The target is a CotB mutant from Cyanobacteriota, possibly a single domain of the protein.

Target sequence: MTSMPESQPLPDPEALREAIGSGDPMRALPSLARLREFPSTDDDALVVPLLILGSEQSAFVVRSLSCSGLGMRRNEQGWAVLTRLVSADEDANVRAEAANALASFGVERSWTLLRERFVVDDAWLVRCSILSAFAEDPSINPAWLLDLAQLAINDGDGTVRVGGAEILGRLVHDSAPQAAEARALLQELQRDGDHRVVAAALNGLQS

Starting minibinder sequence: MLSKEDAEELFKRYKKRYKFIERHAESDDDDDDDEDEEIREKLMFIFELLKEQSEELADEIDEVIEILKKLS

In silico complex, binder last:
Amino acid sequence: MTSMPESQPLPDPEALREAIGSGDPMRALPSLARLREFPSTDDDALVVPLLILGSEQSAFVVRSLSCSGLGMRRNEQGWAVLTRLVSADEDANVRAEAANALASFGVERSWTLLRERFVVDDAWLVRCSILSAFAEDPSINPAWLLDLAQLAINDGDGTVRVGGAEILGRLVHDSAPQAAEARALLQELQRDGDHRVVAAALNGLQS
Amino acid sequence: MLSKEDAEELFKRYKKRYKFIERHAESDDDDDDDEDEEIREKLMFIFELLKEQSEELADEIDEVIEILKKLS
């Protein structure tokens, strides 16, 4: 018998907690995703504590997804957890997602922390993630973009240097106050040993 | 099983990381091979989990997994 489309009741909080804390990513993943269904008024008592529980699990995928959720809810407890994870988690995927989540709280709030993480993190994936998180903000202070790009173009990793060159190209394209310095740096990057960096520099000079 | 909306959101979030890896694989620098392999394998693991959770996106996710397998 076909009835009216079934309404989707909110998941049982106890079932969510059991799945998220189970040690089984196949159970935890759907439960973490369904936390989006709860209103923001449930953050303090339910959603954020469950995301924090997920951030403590042994499976990196559960911790990573929990970081994503904390970035979407933007609760003060989540900020503290993400700050710890971005510096202390052993897994580069988790640190990268913690950085993304911190940036979603706001560029101005996260700038000092994430700039320092860019300098010290040894994983190129994390450094690229930080570049991307800031470059995606159309209203970021262009002086901060130049600062970050200068760090990135001196990075040992060519893909990170490509990201730096792309940021410099954006500064030129946008006619930012820093455009003249950005152009000079792009001209220097034409001598980079990585052909992808040279290509990005040439592309930025054409904008 | 994830709803289509949940699966699409998660896929979109992790596809950004796949793009970093794809770009990184274009590098002439060979001395990152072990680190890159670990990162690639972990991202493939995430996509395999997402594939198992969504029949509607399984084919699209599988295309990304196959590309990741071909990267060194």
């Amino acid at each position: 018998m076909t009835s009216m489309p079934e309404s989707q009741p909110l998941p049982d909080p106890e079932a969510l907690r059991e799945a998220i804390g189970s040690g089984d990513p196949m159970r935890a993943l759907p439960s973490l995703a369904r936390l989006r269904e709860f209103p923001s008024t449930d953050d303090d008592a339910l959603v954020v504590p469950l995301l924090i529980l997920g951030s403590e699990q042994s499976a990196f995928v559960v911790r990573s997804l929990s970081c994503s959720g904390l970035g979407m809810r933007r609760n003060e407890q989540g900020w503290a957890v993400l700050t710890r994870l971005v510096s202390a988690d052993e897994d580069a995927n988790v640190r990268a997602e913690a950085a993304n989540a911190l940036a979603s709280f706001g560029v101005e709030r996260s700038w000092t922390l994430l700039r320092e993480r860019f300098v010290v993190d040894d994983a190129w994936l994390v450094r690229c993630s930080i570049l991307s998180a800031f470059a995606e903000d159309p209203s970021i202070n262009p002086a901060w973009l130049l600062d970050l790009a200068q760090l990135a173009i001196n990075d040992g990793d060519g893909t990170v240097r490509v990201g730096g060159a792309e940021i410099l190209g954006r500064l030129v394209h946008d006619s930012a106050p820093q455009a003249a310095e950005a152009r000079a740096l792009l001209q220097e990057l034409q001598r980079d040993g990585d052909h992808r960096v040279v290509a990005a520099a040439l592309n930025g000079l054409q904008s | 099983m994830l709803s289509k909306e949940d699966a699409e959101e998660l896929f979109k979030r992790y596809k950004k990381r796949y793009k970093f890896i794809e770009r990184h694989a274009e590098s002439d620098d060979d001395d990152d091979d072990d680190e890159d392999e670990e990162i690639r394998e972990k991202l493939m693991f995430i996509f395999e989990l997402l594939k198992e959770q969504s029949e509607e996106l399984a084919d699209e996710i599988d295309e990304v997994i196959e590309i990741l397998k071909k990267l060194s």

All structures and changes in binding described here are computational predictions, and none has been confirmed by measurement.

How does the E26A variant bind the target compared with the starting sequence?

Result: It is predicted to bind about as well, so the starting sequence remains the parent. Glu26, in the binder's first helix, only grazes the target's His195 and Arg196, and alanine still grazes Arg196. The glutamate forms no salt bridge, so removing its charge probably costs little.

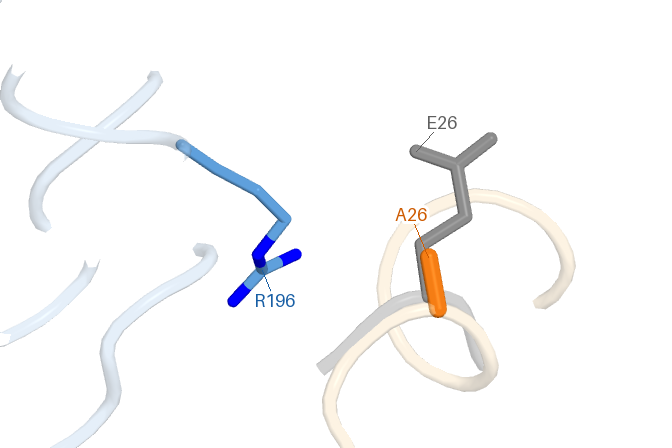
E26A beside target Arg196, with the old side chain in gray, the new one in orange and the target in blue. The close-ups each come from a single predicted structure, whose polar contacts are dashed; the text follows the consensus of the predictions, so the two can differ.

Would Q53N help or hurt the interaction with the target?

Result: It is predicted to help, and this variant becomes the parent sequence. In the binder's second helix, Gln53 rests against the target's Leu29 and Pro30, while the shorter asparagine keeps only Leu29. Elsewhere, binder Tyr14 gains hydrogen bonds to target Ser68 and the backbone of Ser64, although binder Glu38 nears the like-charged target Asp91. The smaller amide may let the helices settle more comfortably.

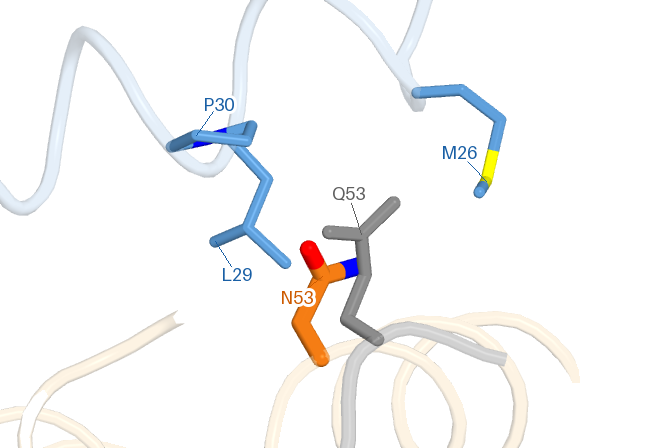
Q53N with target Met26, Leu29 and Pro30.

After L43R, does the binder attach to the target better than before?

Result: No, it is predicted to attach far less well, and the parent sequence stays. Leu43, in the binder's second helix, hardly reaches target Asn93, yet with arginine the complex cannot be placed reliably. So faint a contact does not explain the loss. The leucine may support the binder's own core, where a charge would be costly.

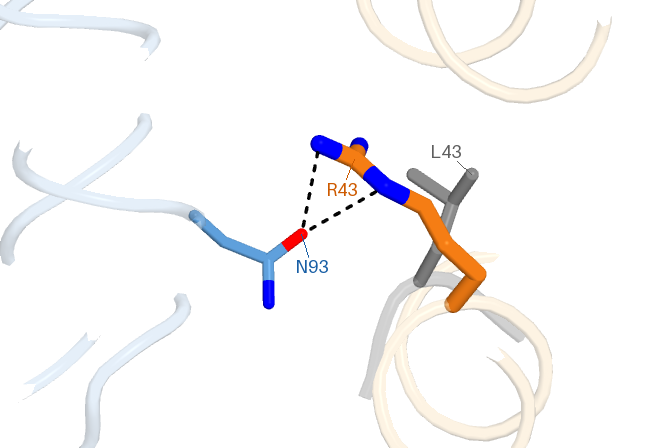
L43R next to target Asn93.

What do R17I, I39T and L43D together do to complex formation?

Result: Complex formation is predicted to be strongly disfavored, and the variant is dropped. No dependable binding arrangement emerges. In the parent, Arg17 of the first helix forms a salt bridge with target Glu97, hydrogen-bonds to the Asn93 backbone and lies against Ala96 and Leu125. Binder Ile39, in the second helix, covers target Ala92 and Leu125. Position 43 again receives a charge, but no single substitution can be blamed.

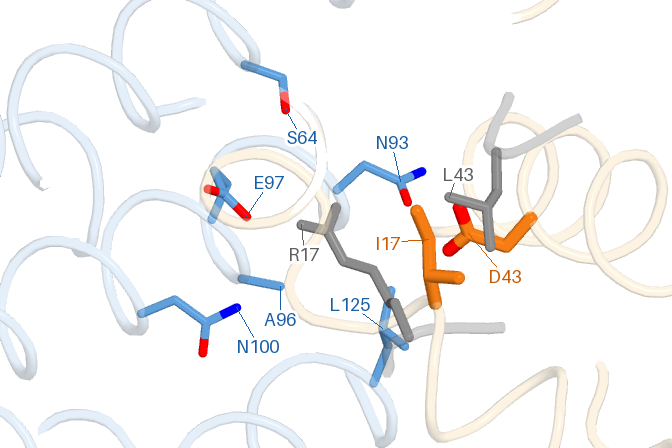
R17I and L43D overlaid on the parent's pose, near target Asn93, Ala96, Glu97 and Leu125.

How does the N53M variant bind compared with the parent sequence?

Result: It is predicted to bind more weakly, so Asn53 stays. Methionine keeps the contact with target Leu29 and adds Ala33, but other packing disappears: binder Leu2 leaves target Leu29, Ile39 leaves Ala92 and Leu49 leaves Pro25. Since both glutamine and methionine fare worse than asparagine, this spot seems to prefer a short side chain.

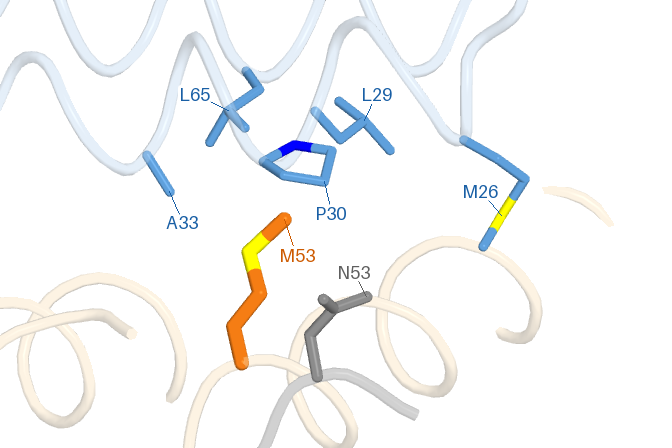
N53M among target Met26, Leu29, Pro30, Ala33 and Leu65.

Would D29E help or hurt the interaction?

Result: It is expected to hurt and is not kept. Asp29, in the loop between the binder's helices, has no lasting contact with the target. The longer glutamate brings its negative charge near target Asp194, a likely source of repulsion. Binder Tyr14 also loses its hydrogen bonds to target Ser68 and the Ser64 backbone, and binder Arg17 leaves target Ala96.

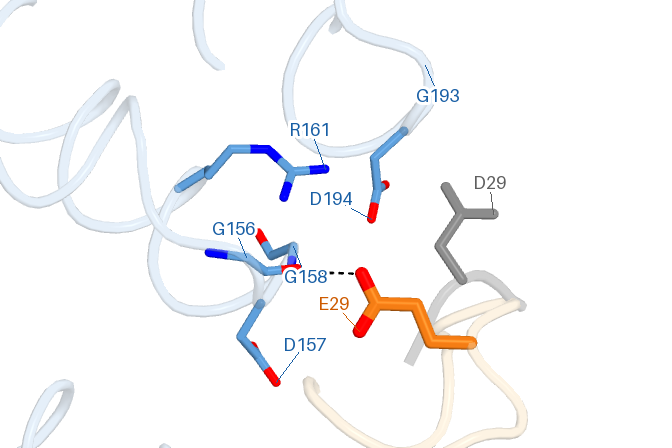
D29E near target Asp157, Arg161 and Asp194.

With R13T, H24R and D30N, does the binder attach better than before?

Result: No, it is predicted to attach about as before, and the parent is unchanged. In the first helix, Arg13 forms a salt bridge with target Glu97 and touches Ser68 and Met72, whereas threonine only skims Glu97. Arg24 stays against target Trp124, replaces the histidine's hydrogen bond to Asp157 with a salt bridge, and hydrogen-bonds to Thr159. Loop position 30 makes no stable contact either way. Gains and losses may cancel, or each may be small.

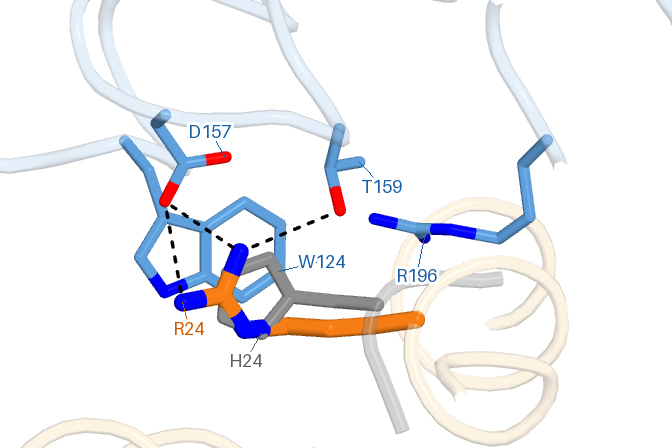
H24R with target Trp124, Asp157, Thr159 and Arg196.

What effect does R17Q have on complex formation?

Result: It is predicted to leave complex formation essentially unaffected, so the parent keeps Arg17. Glutamine gives up the salt bridge with target Glu97 and the contact with Ala96, but still hydrogen-bonds to Asn93 and lies against Leu125. The salt bridge appears dispensable, perhaps because binder Arg13 also pairs with Glu97 in the parent.

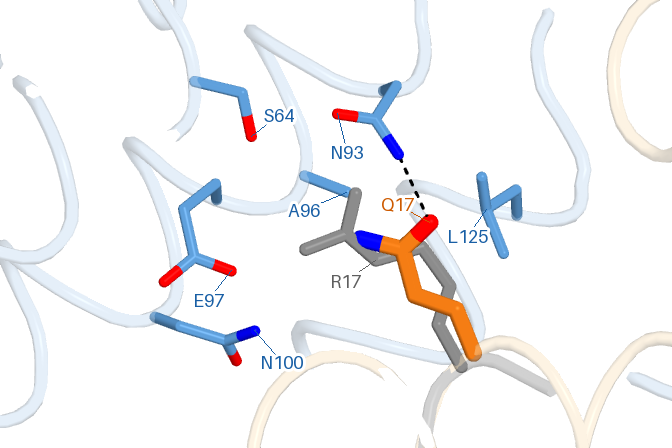
R17Q with target Asn93, Ala96, Glu97 and Leu125.

How does the R17W variant bind relative to the parent sequence?

Result: Its predicted binding is weaker, and it is set aside. Tryptophan lies against target Ala96, Glu97 and Ser129 and hydrogen-bonds to Glu97, but loses arginine's contacts with Asn93 and Leu125. Binder Arg13 also ends up near the positive target Arg36. Because neutral glutamine is tolerated, the rigid, bulky ring is a likelier cause than the lost charge.

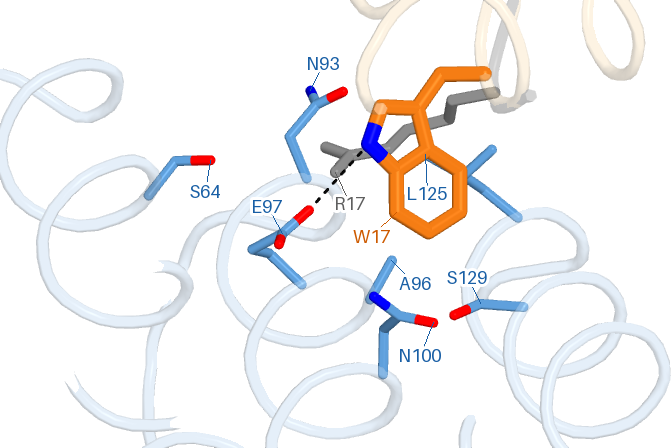
R17W with target Asn93, Ala96, Glu97, Leu125 and Ser129.

Would Y14W help or hurt the interaction?

Result: It is predicted to hurt, so Tyr14 stays. From the binder's first helix, the tyrosine hydrogen-bonds to target Ser64 and Ser68 and packs against Leu65 and Glu97. Tryptophan merely rests on Ser64. This serine-lined patch seems suited to a ring tipped with a hydroxyl, which can both donate and accept hydrogen bonds.

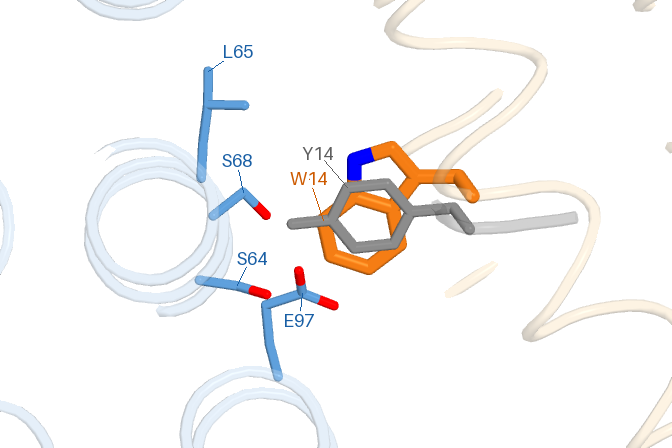
Y14W with target Ser64, Leu65, Ser68 and Glu97.

After R17F, R23K and L49I, does the binder attach better?

Result: No, it is predicted to attach less well, and the parent stands. Phe17 keeps the packing on target Ala96, Glu97 and Leu125 but cannot form arginine's polar bonds. Lys23, in the first helix, preserves the salt bridge to target Glu166 while losing Val162. Ile49, in the second, holds target Met26 and Leu29 but loses Pro25. The outcome echoes that of tryptophan at position 17, although these substitutions are not separated here.

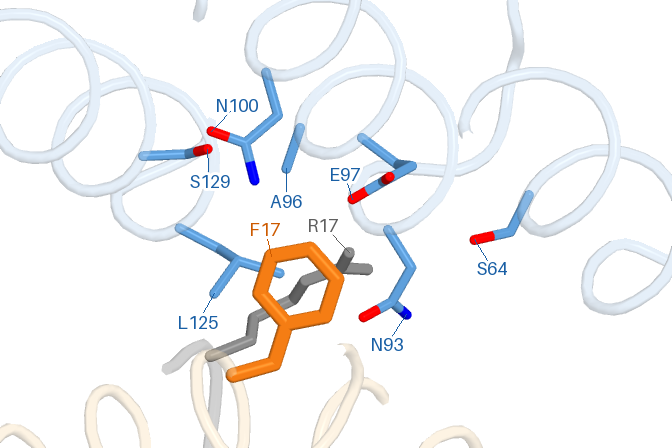
R17F with target Asn93, Ala96, Glu97 and Leu125.

What do L2I, L10I and R13E together do to complex formation?

Result: Complex formation is predicted to be favored, and this variant becomes the parent sequence. Ile2, in the binder's N-terminal loop, extends the leucine's contact with target Leu29 to Pro30 and Ala33. Ile10, in the first helix, keeps target Leu65 and adds Arg36. Glu13 hydrogen-bonds to target Ser68, although it now sits near the like-charged Glu97 that arginine paired with. Binder Glu9 takes over from Asp6 in a salt bridge to target Arg36. Broader packing may outweigh the repulsion, but the credit belongs to the set.

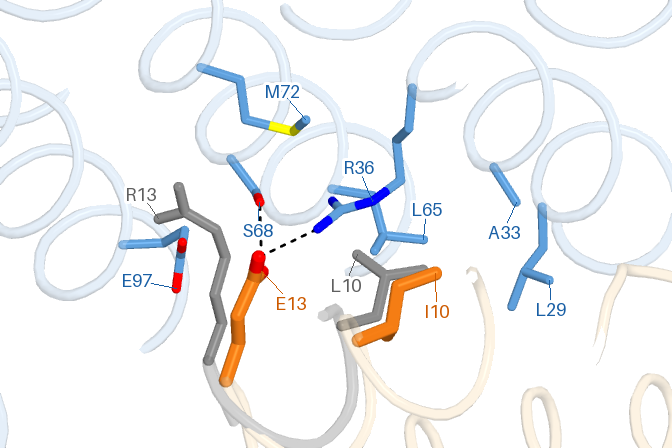
R13E and L10I with target Ala33, Arg36, Leu65, Ser68 and Glu97.

How does the variant with E9Q, K16H and E35Y bind compared with the parent sequence?

Result: It is predicted to bind more weakly and is not carried forward. In the first helix, the salt bridges from Glu9 to target Arg36 and from Lys16 to target Glu136 become hydrogen bonds. In the second, Tyr35 hydrogen-bonds to target Arg95 and Asp122 and rests on Ala123, where glutamate made only glancing contact. Binder Arg17 also loses target Asn93 and Leu125. The tyrosine's new contacts may not repay the lost charge pairs.

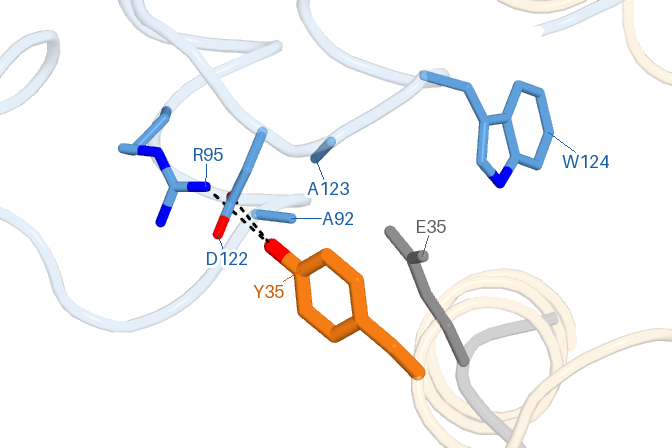
E35Y with target Arg95, Asp122, Ala123 and Trp124.

Would R17Q help or hurt in the current parent sequence?

Result: It is predicted to help, and the variant becomes the parent. Glutamine keeps the contact with target Leu125 while giving up the Asn93 hydrogen bond and the Glu97 salt bridge. Binder Ile10 gains packing on target Ala33, as does binder Glu13 on target Glu97. The contacts do not fully explain the gain. The same substitution made no difference before L2I, L10I and R13E, so its value appears to depend on the surrounding sequence.

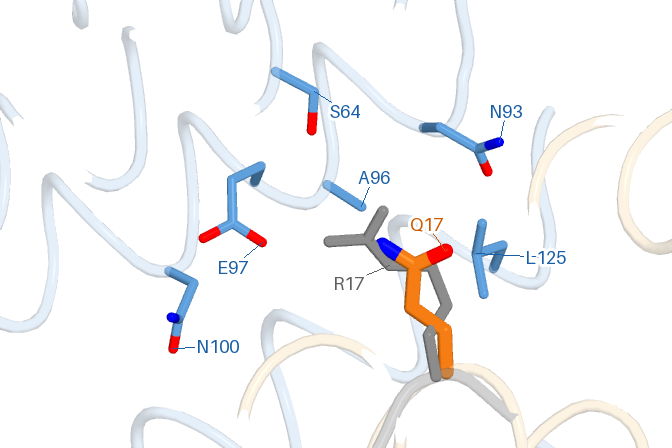
R17Q with target Ser64, Asn93, Glu97 and Leu125.

With I10V, L49E and E52D, does the binder attach better than before?

Result: No, it is predicted to attach far less well, and the parent is retained. The variant has no trustworthy bound position. In the parent, Ile10 lies against target Ala33, Arg36 and Leu65, Leu49 covers Met26 and Val61, and Glu52 of the second helix rests on Met26. Positions 10 and 52 are shortened, while position 49 puts a charge on a hydrophobic patch. That charge is a plausible cause, though it is not tested alone.

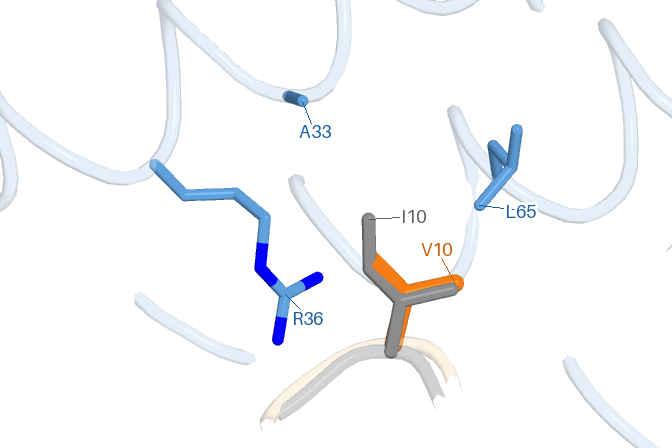
I10V overlaid on the parent's pose, with target Ala33, Arg36 and Leu65.

What effect do E13S, E26M and D36L have on complex formation?

Result: Complex formation is predicted to be disfavored, so the parent stays. Glu13 by now forms a salt bridge with target Arg36 as well as its hydrogen bond to Ser68, and serine makes neither. Met26 is as peripheral as the glutamate it replaces. In the second helix, Leu36 trades aspartate's hydrogen bond to target Trp124 for packing, and binder Phe20 loses both Trp124 and Leu125. Any of these losses could contribute.

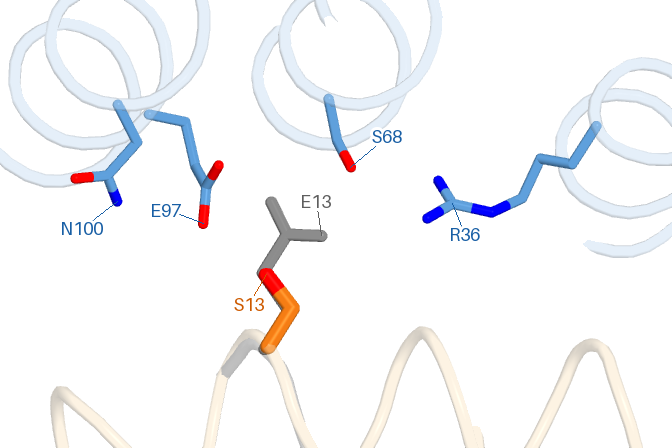
E13S with target Arg36, Ser68, Glu97 and Asn100.

How does the variant with I21V, D36E and K42L bind relative to the parent sequence?

Result: Its predicted binding is much weaker, and it is discarded. Position 21, in the first helix, only brushes target Trp124 with either side chain. Glu36 loses the hydrogen bond to Trp124. In the second helix, Lys42 lays its chain against target Phe60 and pairs its charge with Asp91, whereas leucine does neither and touches Val61 and Asn93 instead. Removing these polar anchors together may unsettle the helix.

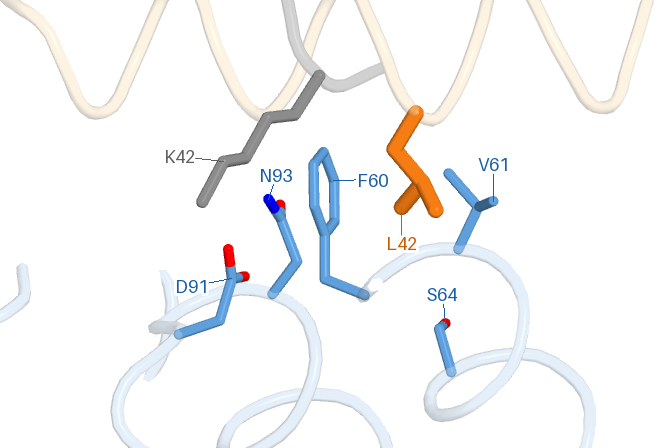
K42L with target Phe60, Val61, Asp91 and Asn93.

Would L49I on its own help or hurt the interaction?

Result: Neither, according to the prediction, and Leu49 stays. Isoleucine keeps the contacts with target Met26 and Val61 and adds Pro25 and Leu29. The patch seems to accept either hydrophobic shape, and touching more residues brings no evident benefit.

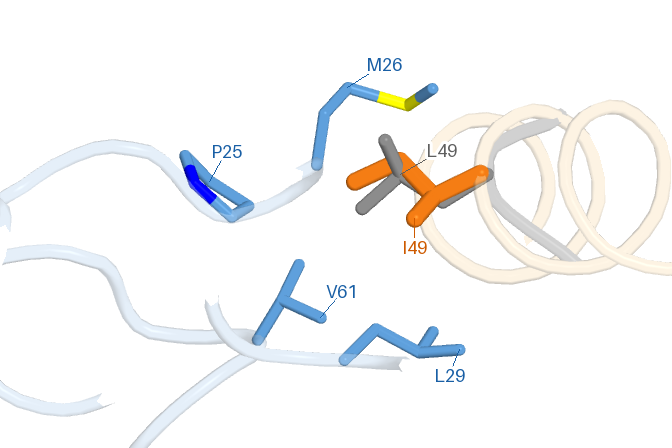
L49I with target Pro25, Met26, Leu29 and Val61.

The best design overall carries L2I, L10I, R13E, R17Q and Q53N. It is predicted to bind far better than the starting sequence, and its interface is modelled with confidence.

Final sequence: MISKEDAEEIFKEYKKQYKFIERHAESDDDDDDDEDEEIREKLMFIFELLKENSEELADEIDEVIEILKKLS

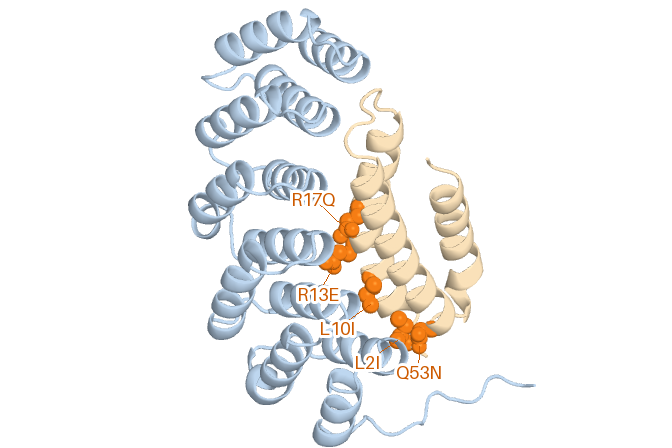
The final complex, with the target in pale blue, the binder in pale orange and the side chains that differ from the start as orange spheres.

The predictions favor a binder that covers the target's hydrophobic patches with nonpolar side chains. Binder Ile2 and Ile10 lie along target Leu29, Pro30, Ala33 and Leu65. Binder Phe45, Ile46 and Leu49 cover target Phe60, Val61 and Met26, with isoleucine also acceptable at 49. Binder Phe20 and Ile39 meet target Trp124 and Leu125. Phe20, Phe45 and Ile46 are never varied, so their importance is inferred from contacts alone.

Around these patches, the predictions favor matched polar groups: tyrosine at binder position 14 for target Ser64, a neutral amide at 17 in the final sequence, and a short amide at 53. The best design also pairs binder Glu9 and Glu13 with target Arg36, Lys16 with Glu136, Arg23 with Glu166 and Lys42 with Asp91, and hydrogen-bonds binder His24 to target Asp157 and binder Asp36 to target Trp124. These pairings are changed only in combinations, so their individual worth is uncertain.

The predictions argue against tryptophan at binder positions 14 and 17, longer side chains at 53, glutamate at 29 near target Asp194, and a charge at 43 or, less certainly, at 49.